A tyrosine, with its broad ring and polar tip, stands out among the leucines and charged side chains on the helices of this target, the small subunit of exodeoxyribonuclease 7 from Planctomycetota. All structures and binding outcomes here come from computation, not measurement.

The target: MAKKPASTDSNPAAELSSDPSIARLGYEDAIRELEHLVESIERGDVGLEASLAAYKKGEQLLRHCKGLLDRAELTVREMSLAEAEQSAG

The starting design, a 92-residue minibinder with two helices: MASRRSSRRRRRRLRRELKEIIKFIAELLKEIQKQAEEISEKLDEVDDDDDESIEKFVEFALKQIDQIKENLKKFEDALVKFIKLLIKLLKQ

The predicted pose of the binder on its target:
Amino acid sequence: MAKKPASTDSNPAAELSSDPSIARLGYEDAIRELEHLVESIERGDVGLEASLAAYKKGEQLLRHCKGLLDRAELTVREMSLAEAEQSAG
Amino acid sequence: MASRRSSRRRRRRLRRELKEIIKFIAELLKEIQKQAEEISEKLDEVDDDDDESIEKFVEFALKQIDQIKENLKKFEDALVKFIKLLIKLLKQ
């Protein structure tokens, strides 16, 4: 039975804390693929498929990081707004 | 004869450039990870009942986010350069 997270009313910065590392989003896997491609290029064993796969992994990681960063920025700005409302009393 | 020697030299140069771009991308990703970890560590120090503590964290986090954005732009530019050089190498 899947349980819904109920944390939309929690500290907005907690989302940044719970997912702060790009490594948890396949960073290590992408870096390993890129390093493996470098070794293949140095040996002269350049394969089109492996080269395109490394590019696609890099591009997917970039899009994911941009999305995470956009959400993190919004969360932090909402935290600032919530703080201003508390102090206006 | 000279054409074959020139082609092999160009191919080796392109391979070296591809290697350097991939190393640069790997270093950018490590830097971005460190910046994100610094935000998480500072968040753990925030006192939710202290408006000054929250405001200092927000200022720090937004500055780190701006630096991560700059590094992501460099990453994007490096990927474009990577695919262009890869196409040149495969056309050889």

Mutations are always in the binder, and their partners are always target residues. Each round is built on and compared with the reference, the best design so far.

Q: What does Ile22Pro + Gln33Ser + Val58Glu do? Ile22 rests on target Leu34, Leu37 and Val38, Gln33 grazes Tyr27, and Val58 meets Val76, Met79 and Ser80.

A: It is predicted to weaken binding. The binder shifts, Pro22 lands on target Ile41 and Glu42, Ser33 has no steady partner, and Glu58 hydrogen-bonds to Ser80. Proline may strain the first helix.

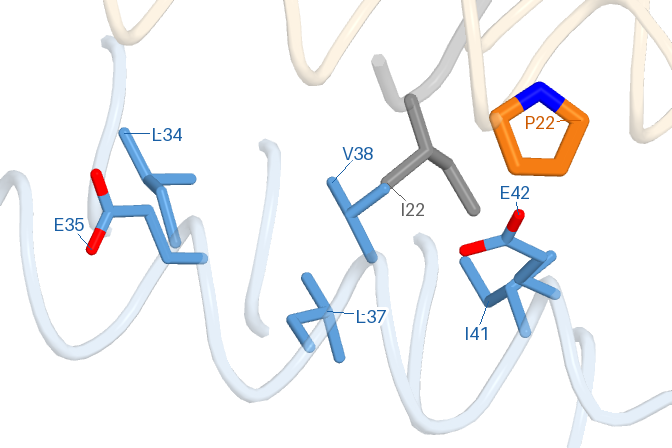
Ile22Pro near target Leu34, Val38 and Ile41, with the old side chain gray, the new one orange and target residues blue. Dashes in these pictures mark polar contacts in a single prediction; the text goes by what most predictions agree on, which may be fewer bonds.

Q: How does Phe57Tyr + Ile65Trp + Phe75Leu + Leu86His fare? In order, the old residues touch target Ala13 and Met79; Leu69, Ala72 and Glu73; Gly58 and Leu62; and Ser51.

A: It ranks far worse, and no reliable complex emerges. Tryptophan may be too bulky at 65, though any of the four could be responsible.

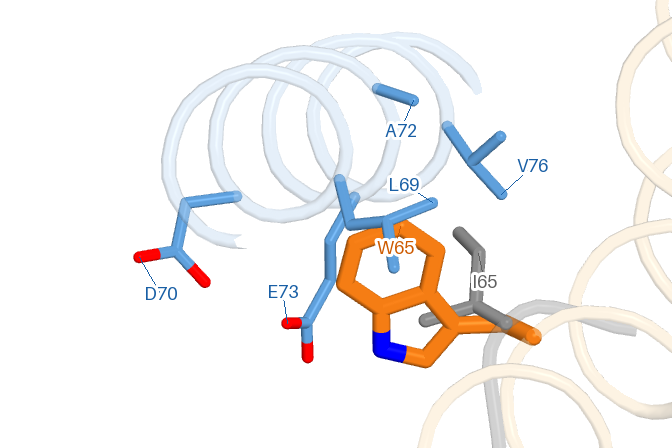
Ile65Trp with target Leu69, Ala72 and Glu73.

Q: And Ile22Phe + Glu76Lys + Leu79Met? Ile22 lies on the patch around target Leu34, Glu76 forms a salt bridge with Lys66, and Leu79 covers Tyr55 and Gly58.

A: The calculation disfavors it and cannot place the binder with confidence. Lysine facing target Lys66 could turn attraction into repulsion.

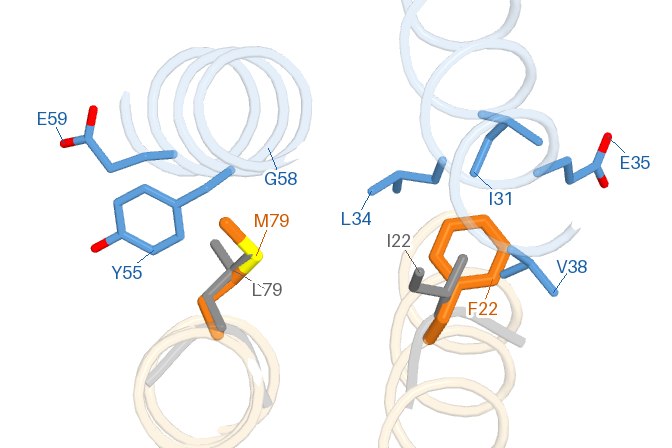
Ile22Phe and Leu79Met laid onto the reference pose, near target Leu34, Val38 and Tyr55.

Q: What follows from Leu43Phe + Leu86Tyr? Leu43 touches target Ala13 and Ser17, and Leu86 touches Ser51.

A: The variant is less likely to bind, by the model. Phe43 reaches target Met79, while Tyr86 meets Ile41 and Ser51 and hydrogen-bonds to the Val46 backbone. The binder moves, however, and packing lost at target Leu37 and Leu69 may outweigh these gains.

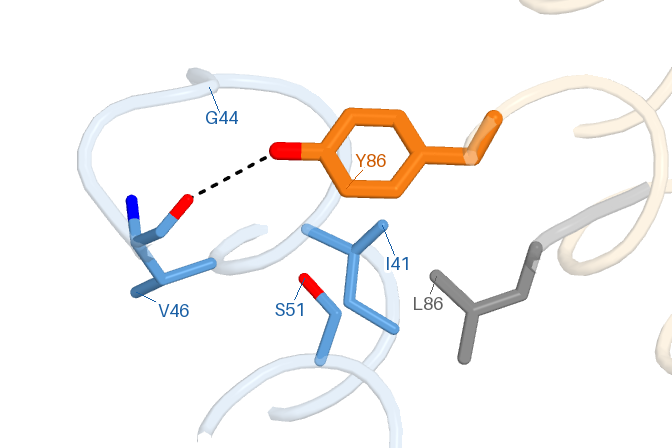
Leu86Tyr with target Ile41, Val46 and Ser51.

Q: What about Ala26Lys + Asp51Ser + Phe82Trp? Ala26 has no steady partner, Asp51 sits close to the like-charged target Glu83, and Phe82 touches Leu37 and Tyr55.

A: This ranks far better and becomes the reference. In a shifted pose, Lys26 lies on target Val38 and pairs with Glu42, Ser51 meets Glu83 without repulsion, and Trp82 spans Ile41, Ser51 and Tyr55. Better charge matching and a broader ring may all contribute.

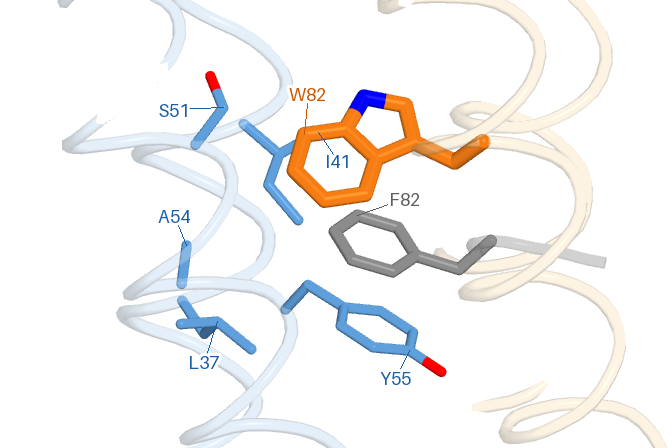
Phe82Trp with target Ile41, Ser51 and Tyr55.

Q: How does Ile65Lys + Leu72Ile + Ile83Val + Leu86Ile compare? Ile65 touches target Ala72 and Glu73; Leu72 touches Cys65, Lys66 and Leu69; Ile83 touches Ser51, Leu52 and Tyr55; Leu86 skims Ser51.

A: It is predicted to be severely damaging. Lys65 gains a salt bridge to target Glu73, but Ile72 leaves Cys65 and Leu69, and Val83 keeps only Tyr55. Poorer nonpolar packing is a plausible cause.

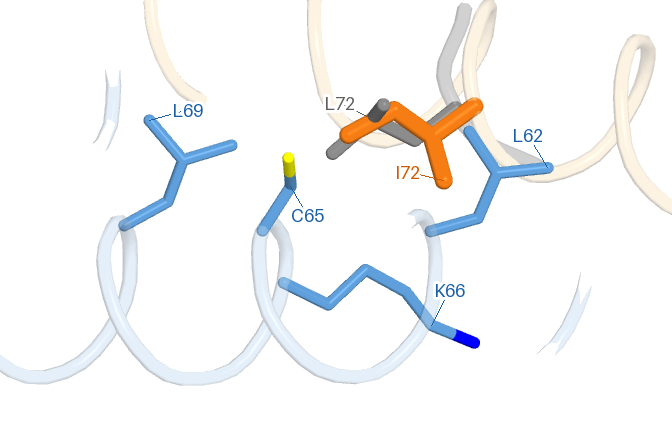
Leu72Ile with target Leu62, Cys65, Lys66 and Leu69.

Q: What does Glu55Gln + Lys69Arg + Leu72Phe bring? Glu55 lies near target Glu83, Lys69 pairs with Asp70 and Glu73, and Leu72 sits against Cys65, Lys66 and Leu69.

A: The set is predicted to be tolerated, with no gain, so the reference stays. Gln55 hydrogen-bonds to target Ser80, Arg69 keeps the salt bridges, and Phe72 extends to Tyr27 and Ile31. Binder Phe75 loses target Val38, perhaps offsetting the additions.

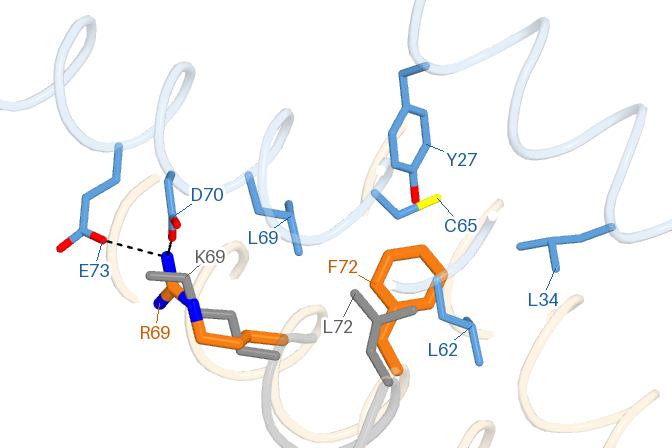
Leu72Phe and Lys69Arg with target Tyr27, Cys65, Asp70 and Glu73.

Q: Where does Ile22Leu + Leu43Val + Glu55Ser + Leu62Glu lead? Ile22 now touches target Ile41 and Glu42, Leu43 grazes Met79, Glu55 adjoins Glu83, and Leu62 covers Glu73, Val76 and Arg77.

A: Binding is predicted to weaken. Leu22 keeps the same partners, while Val43 and Ser55 have no steady ones. Glu62 pairs with target Arg77 but abandons Val76, probably a poor trade.

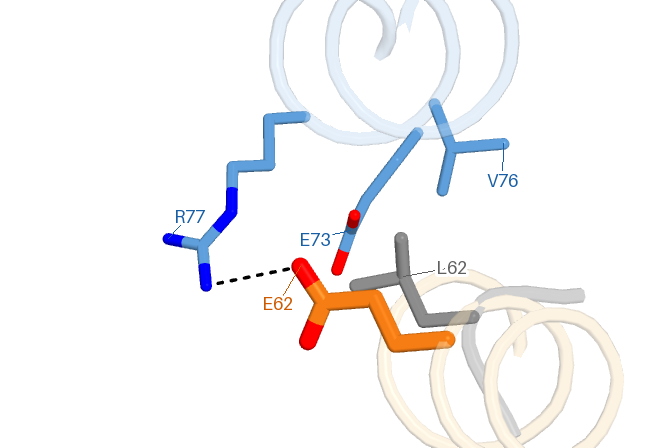
Leu62Glu with target Glu73, Val76 and Arg77.

Q: What is the effect of Gln33Gly + Glu52Asp + Leu86Phe? Gln33 touches target Ile31 and hydrogen-bonds to Glu35, Glu52 has no steady partner, and Leu86 skims Ser51.

A: It ranks about level and is not kept. Gly33 loses its contacts, Asp52 gains none, and Phe86 settles on target Ser51. These changes may be minor or may cancel.

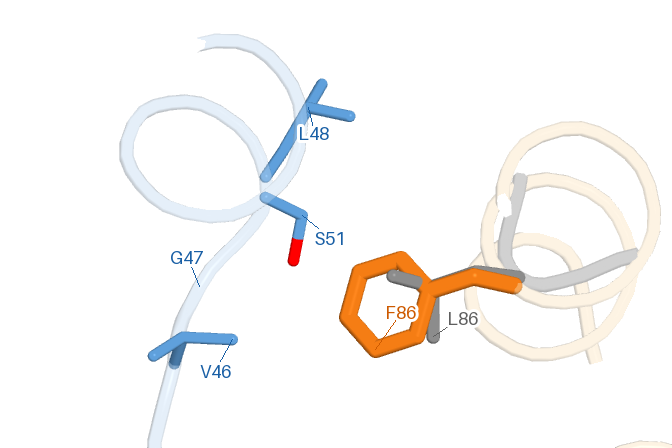
Leu86Phe with target Leu48 and Ser51.

Q: And Ser40Arg + Leu62Tyr + Lys73Leu + Ile83Asp? Ser40 has no steady partner, Leu62 spans target Glu73, Val76 and Arg77, Lys73 grazes Lys66, and Ile83 meets Ser51, Leu52 and Tyr55.

A: The calculation strongly disfavors it. Arg40 and Leu73 make little or no contact, and Tyr62 loses target Arg77. Asp83 hydrogen-bonds to target Ser51, but placing a charge in this nonpolar spot is probably costly, and binder Trp82 loses target Tyr55.

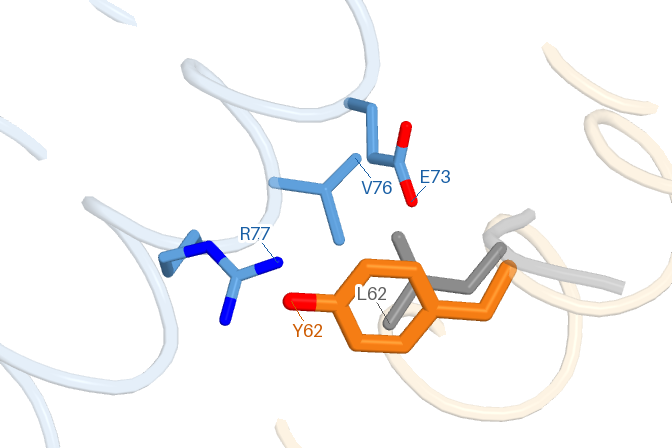
Leu62Tyr with target Glu73, Val76 and Arg77.

Q: How does Leu62Ile + Glu76Asp do? Leu62 lies over target Glu73, Val76 and Arg77, and Glu76 pairs with Lys66 while close to Glu59.

A: Predicted binding is essentially unchanged, and the reference stands. Ile62 still covers target Val76 and Arg77. The shorter Asp76 loses the salt bridge, which suggests that it is dispensable.

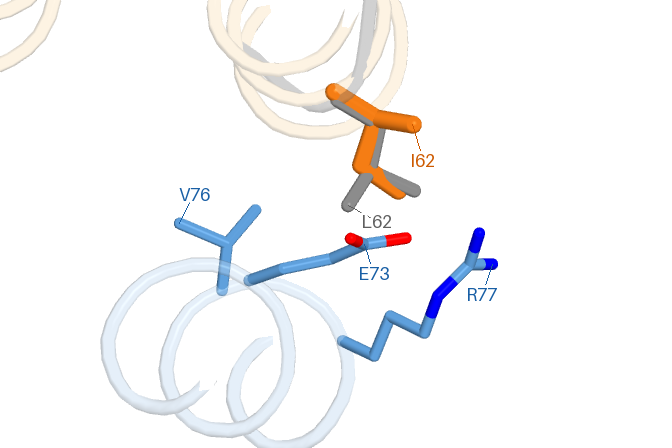
Leu62Ile with target Glu73, Val76 and Arg77.

Q: What comes of Ser51Asp + Ile65Ala + Glu76Arg + Leu79Val? In order, the old residues meet target Glu83; Ala72 and Glu73; Glu59 and Lys66; and Tyr55 and Gly58.

A: The design is much less likely to bind, by the model, and its placement is uncertain. Asp51 and Arg76 may face like charges, while the smaller Ala65 and Val79 may leave gaps.

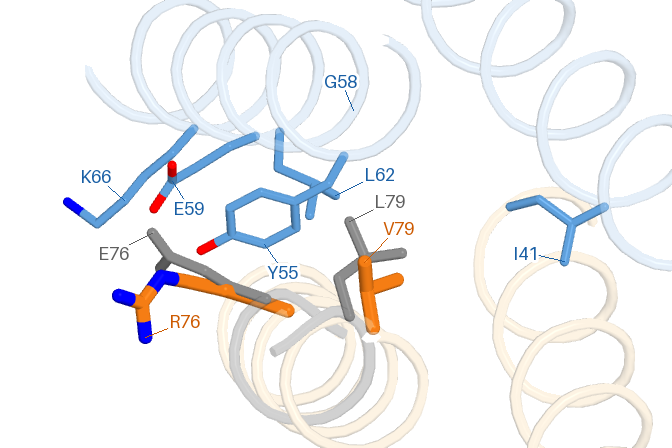
Glu76Arg and Leu79Val with target Tyr55, Gly58, Glu59 and Lys66.

Q: What about Val58Tyr + Lys73Asp? Val58 touches target Val76 and Ser80, and Lys73 grazes Lys66.

A: The pair is predicted to strengthen binding and joins the reference. Tyr58 adds target Met79 to its partners, and Asp73 forms a salt bridge with Lys66. Wider coverage, the reversed charge or both could explain the gain.

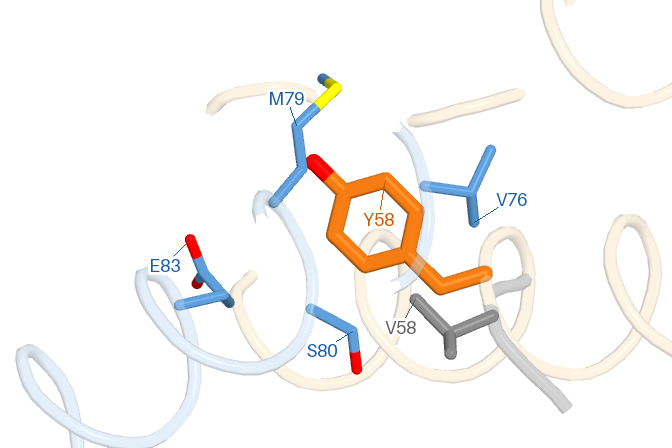
Val58Tyr with target Val76, Met79 and Ser80.

Q: How does Leu14Tyr + Gln33Lys + Leu43Gly + Glu55Leu compare? Leu14 and Leu43 lack steady partners, Gln33 touches target Ile31, and Glu55 lies against Glu83 and hydrogen-bonds to the Ala84 backbone.

A: The calculation favors it, and all four mutations carry forward. Lys33 pairs with target Glu35, and Leu55 rests on Ser80, Glu83 and Ala84. Both seem suited to acidic surroundings, one offering positive charge and the other removing negative charge. Tyr14 and Gly43 make no steady contact.

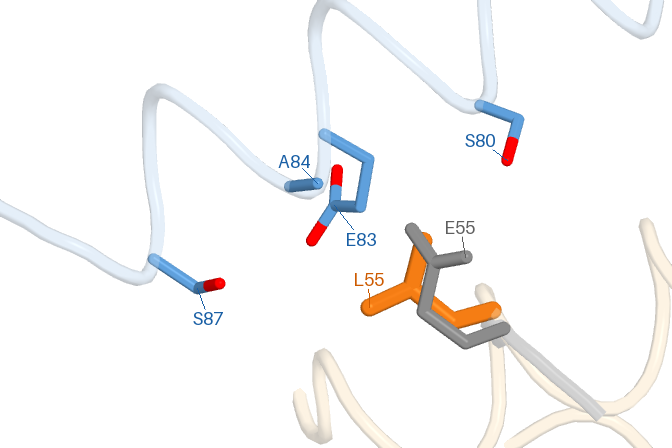
Glu55Leu with target Ser80, Glu83 and Ala84.

Q: What does Ile68Gln + Val80Leu + Leu90Phe do? The old residues touch target Leu69, Tyr55 and Leu48, respectively.

A: It ranks about the same and is set aside. Each position keeps its partner, which may explain the tolerance. Gln68 also hydrogen-bonds to target Tyr27, and Phe90 reaches Gly47.

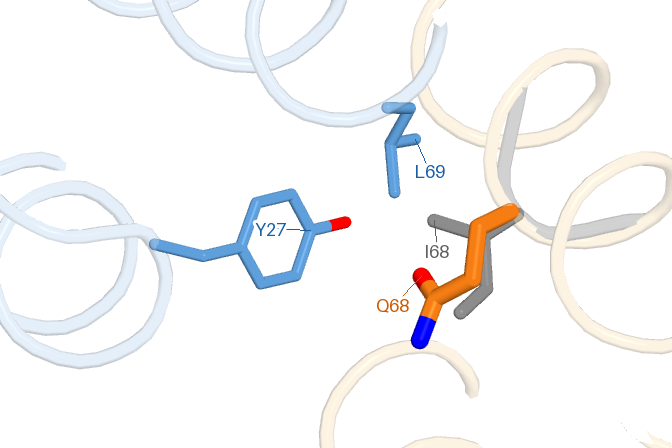
Ile68Gln with target Tyr27 and Leu69.

Q: And Lys26Tyr + Leu29Lys + Glu76Leu? Lys26 touches target Val38 and pairs with Glu42, Leu29 rests on Glu35, and Glu76 touches Glu59 and Leu62 and pairs with Lys66.

A: Predicted binding weakens sharply. Tyr26 turns to target Glu35, Lys29 moves to Tyr27, and Leu76 keeps its packing but no salt bridge. Binder Ile25 and Lys33 also lose contacts, suggesting that the first helix is less well seated.

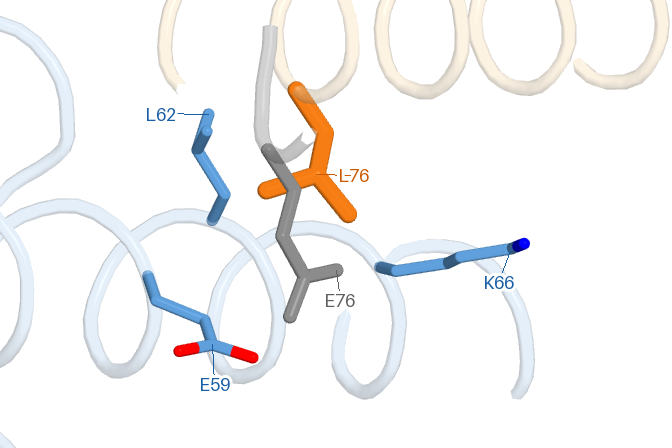
Glu76Leu with target Glu59, Leu62 and Lys66.

Q: How does Ile22Thr + Lys26Val + Ile65Trp + Lys69Pro fare? Ile22 and Lys26 sit around target Glu42, Ile65 meets Leu69, Ala72 and Glu73, and Lys69 pairs with Asp70 and Glu73.

A: It ranks far worse, without a trustworthy pose. Removing both lysines forfeits their salt bridges, and proline probably disrupts the second helix.

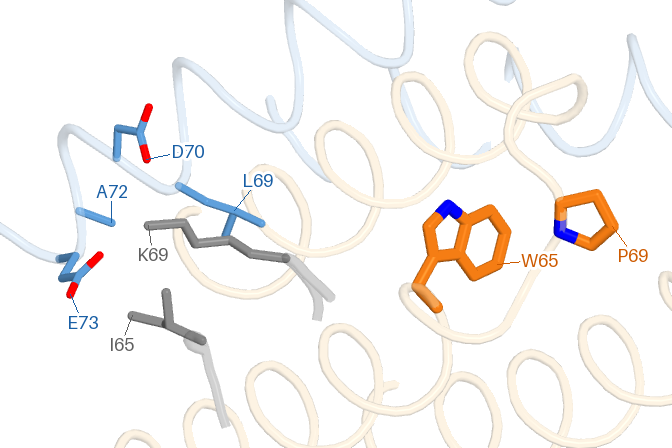
Lys69Pro and Ile65Trp laid onto the reference pose, by target Leu69, Asp70 and Glu73.

Q: What follows from Tyr58Thr + Leu62Trp + Lys69Ile + Phe75Val? Tyr58 and Leu62 flank target Val76, Lys69 pairs with Asp70 and Glu73, and Phe75 covers Leu34, Val38 and Leu62.

A: The set is predicted to be highly damaging, and no dependable complex forms. Two lost rings, a lost charge and possible crowding at 62 could each matter.

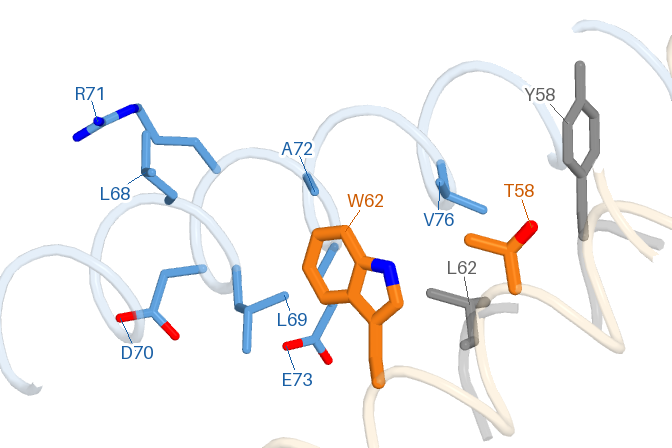
Leu62Trp and Tyr58Thr laid onto the reference pose, by target Ala72, Glu73 and Val76.

The best design is the reference from round 14, combining the mutations of rounds 5, 13 and 14. It ranks far better than the start, and its interface is predicted with confidence.

Its sequence: MASRRSSRRRRRRYRRELKEIIKFIKELLKEIKKQAEEISEKGDEVDDDDSESILKFYEFALKQIDQIKENLDKFEDALVKWIKLLIKLLKQ

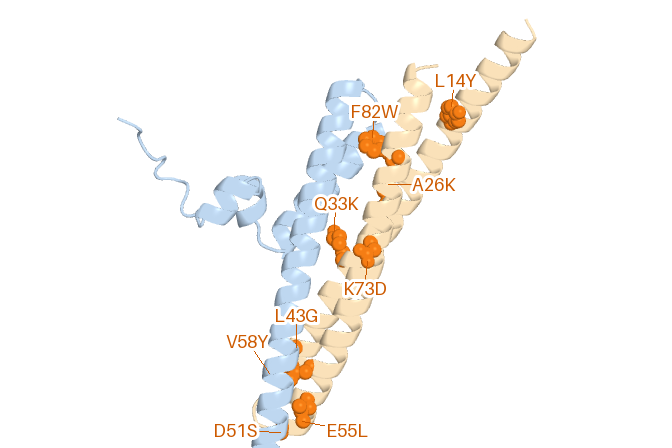
The final complex, with the target pale blue, the binder pale orange and side chains that differ from the start as orange spheres.

The predictions favor a long nonpolar stripe on the binder's second helix. Leu55 and Tyr58 cover the area around target Ser80, leucine or isoleucine at 62 covers Val76, and Ile65 and Leu72 follow the helix toward Cys65. Phe75 meets target Leu34, Val38 and Leu62, while Leu79, Trp82 and Ile83 surround Tyr55. On the first helix, Ile22 and Ile25 meet target Ile41 and Val38.

Alongside that stripe, the calculation prefers complementary charges: binder lysines at 26 and 33 for target Glu42 and Glu35, lysine or arginine at 69 for Asp70 and Glu73, aspartate at 73 for Lys66, and neutral residues at 51 and 55 beside Glu83.

Disfavored designs feature helical prolines, tryptophan at 62 or 65, smaller side chains at 75, 79 or 83, positive charge at 76, or a charge in place of nonpolar packing. Because mutations always come in groups, these are patterns rather than isolated effects.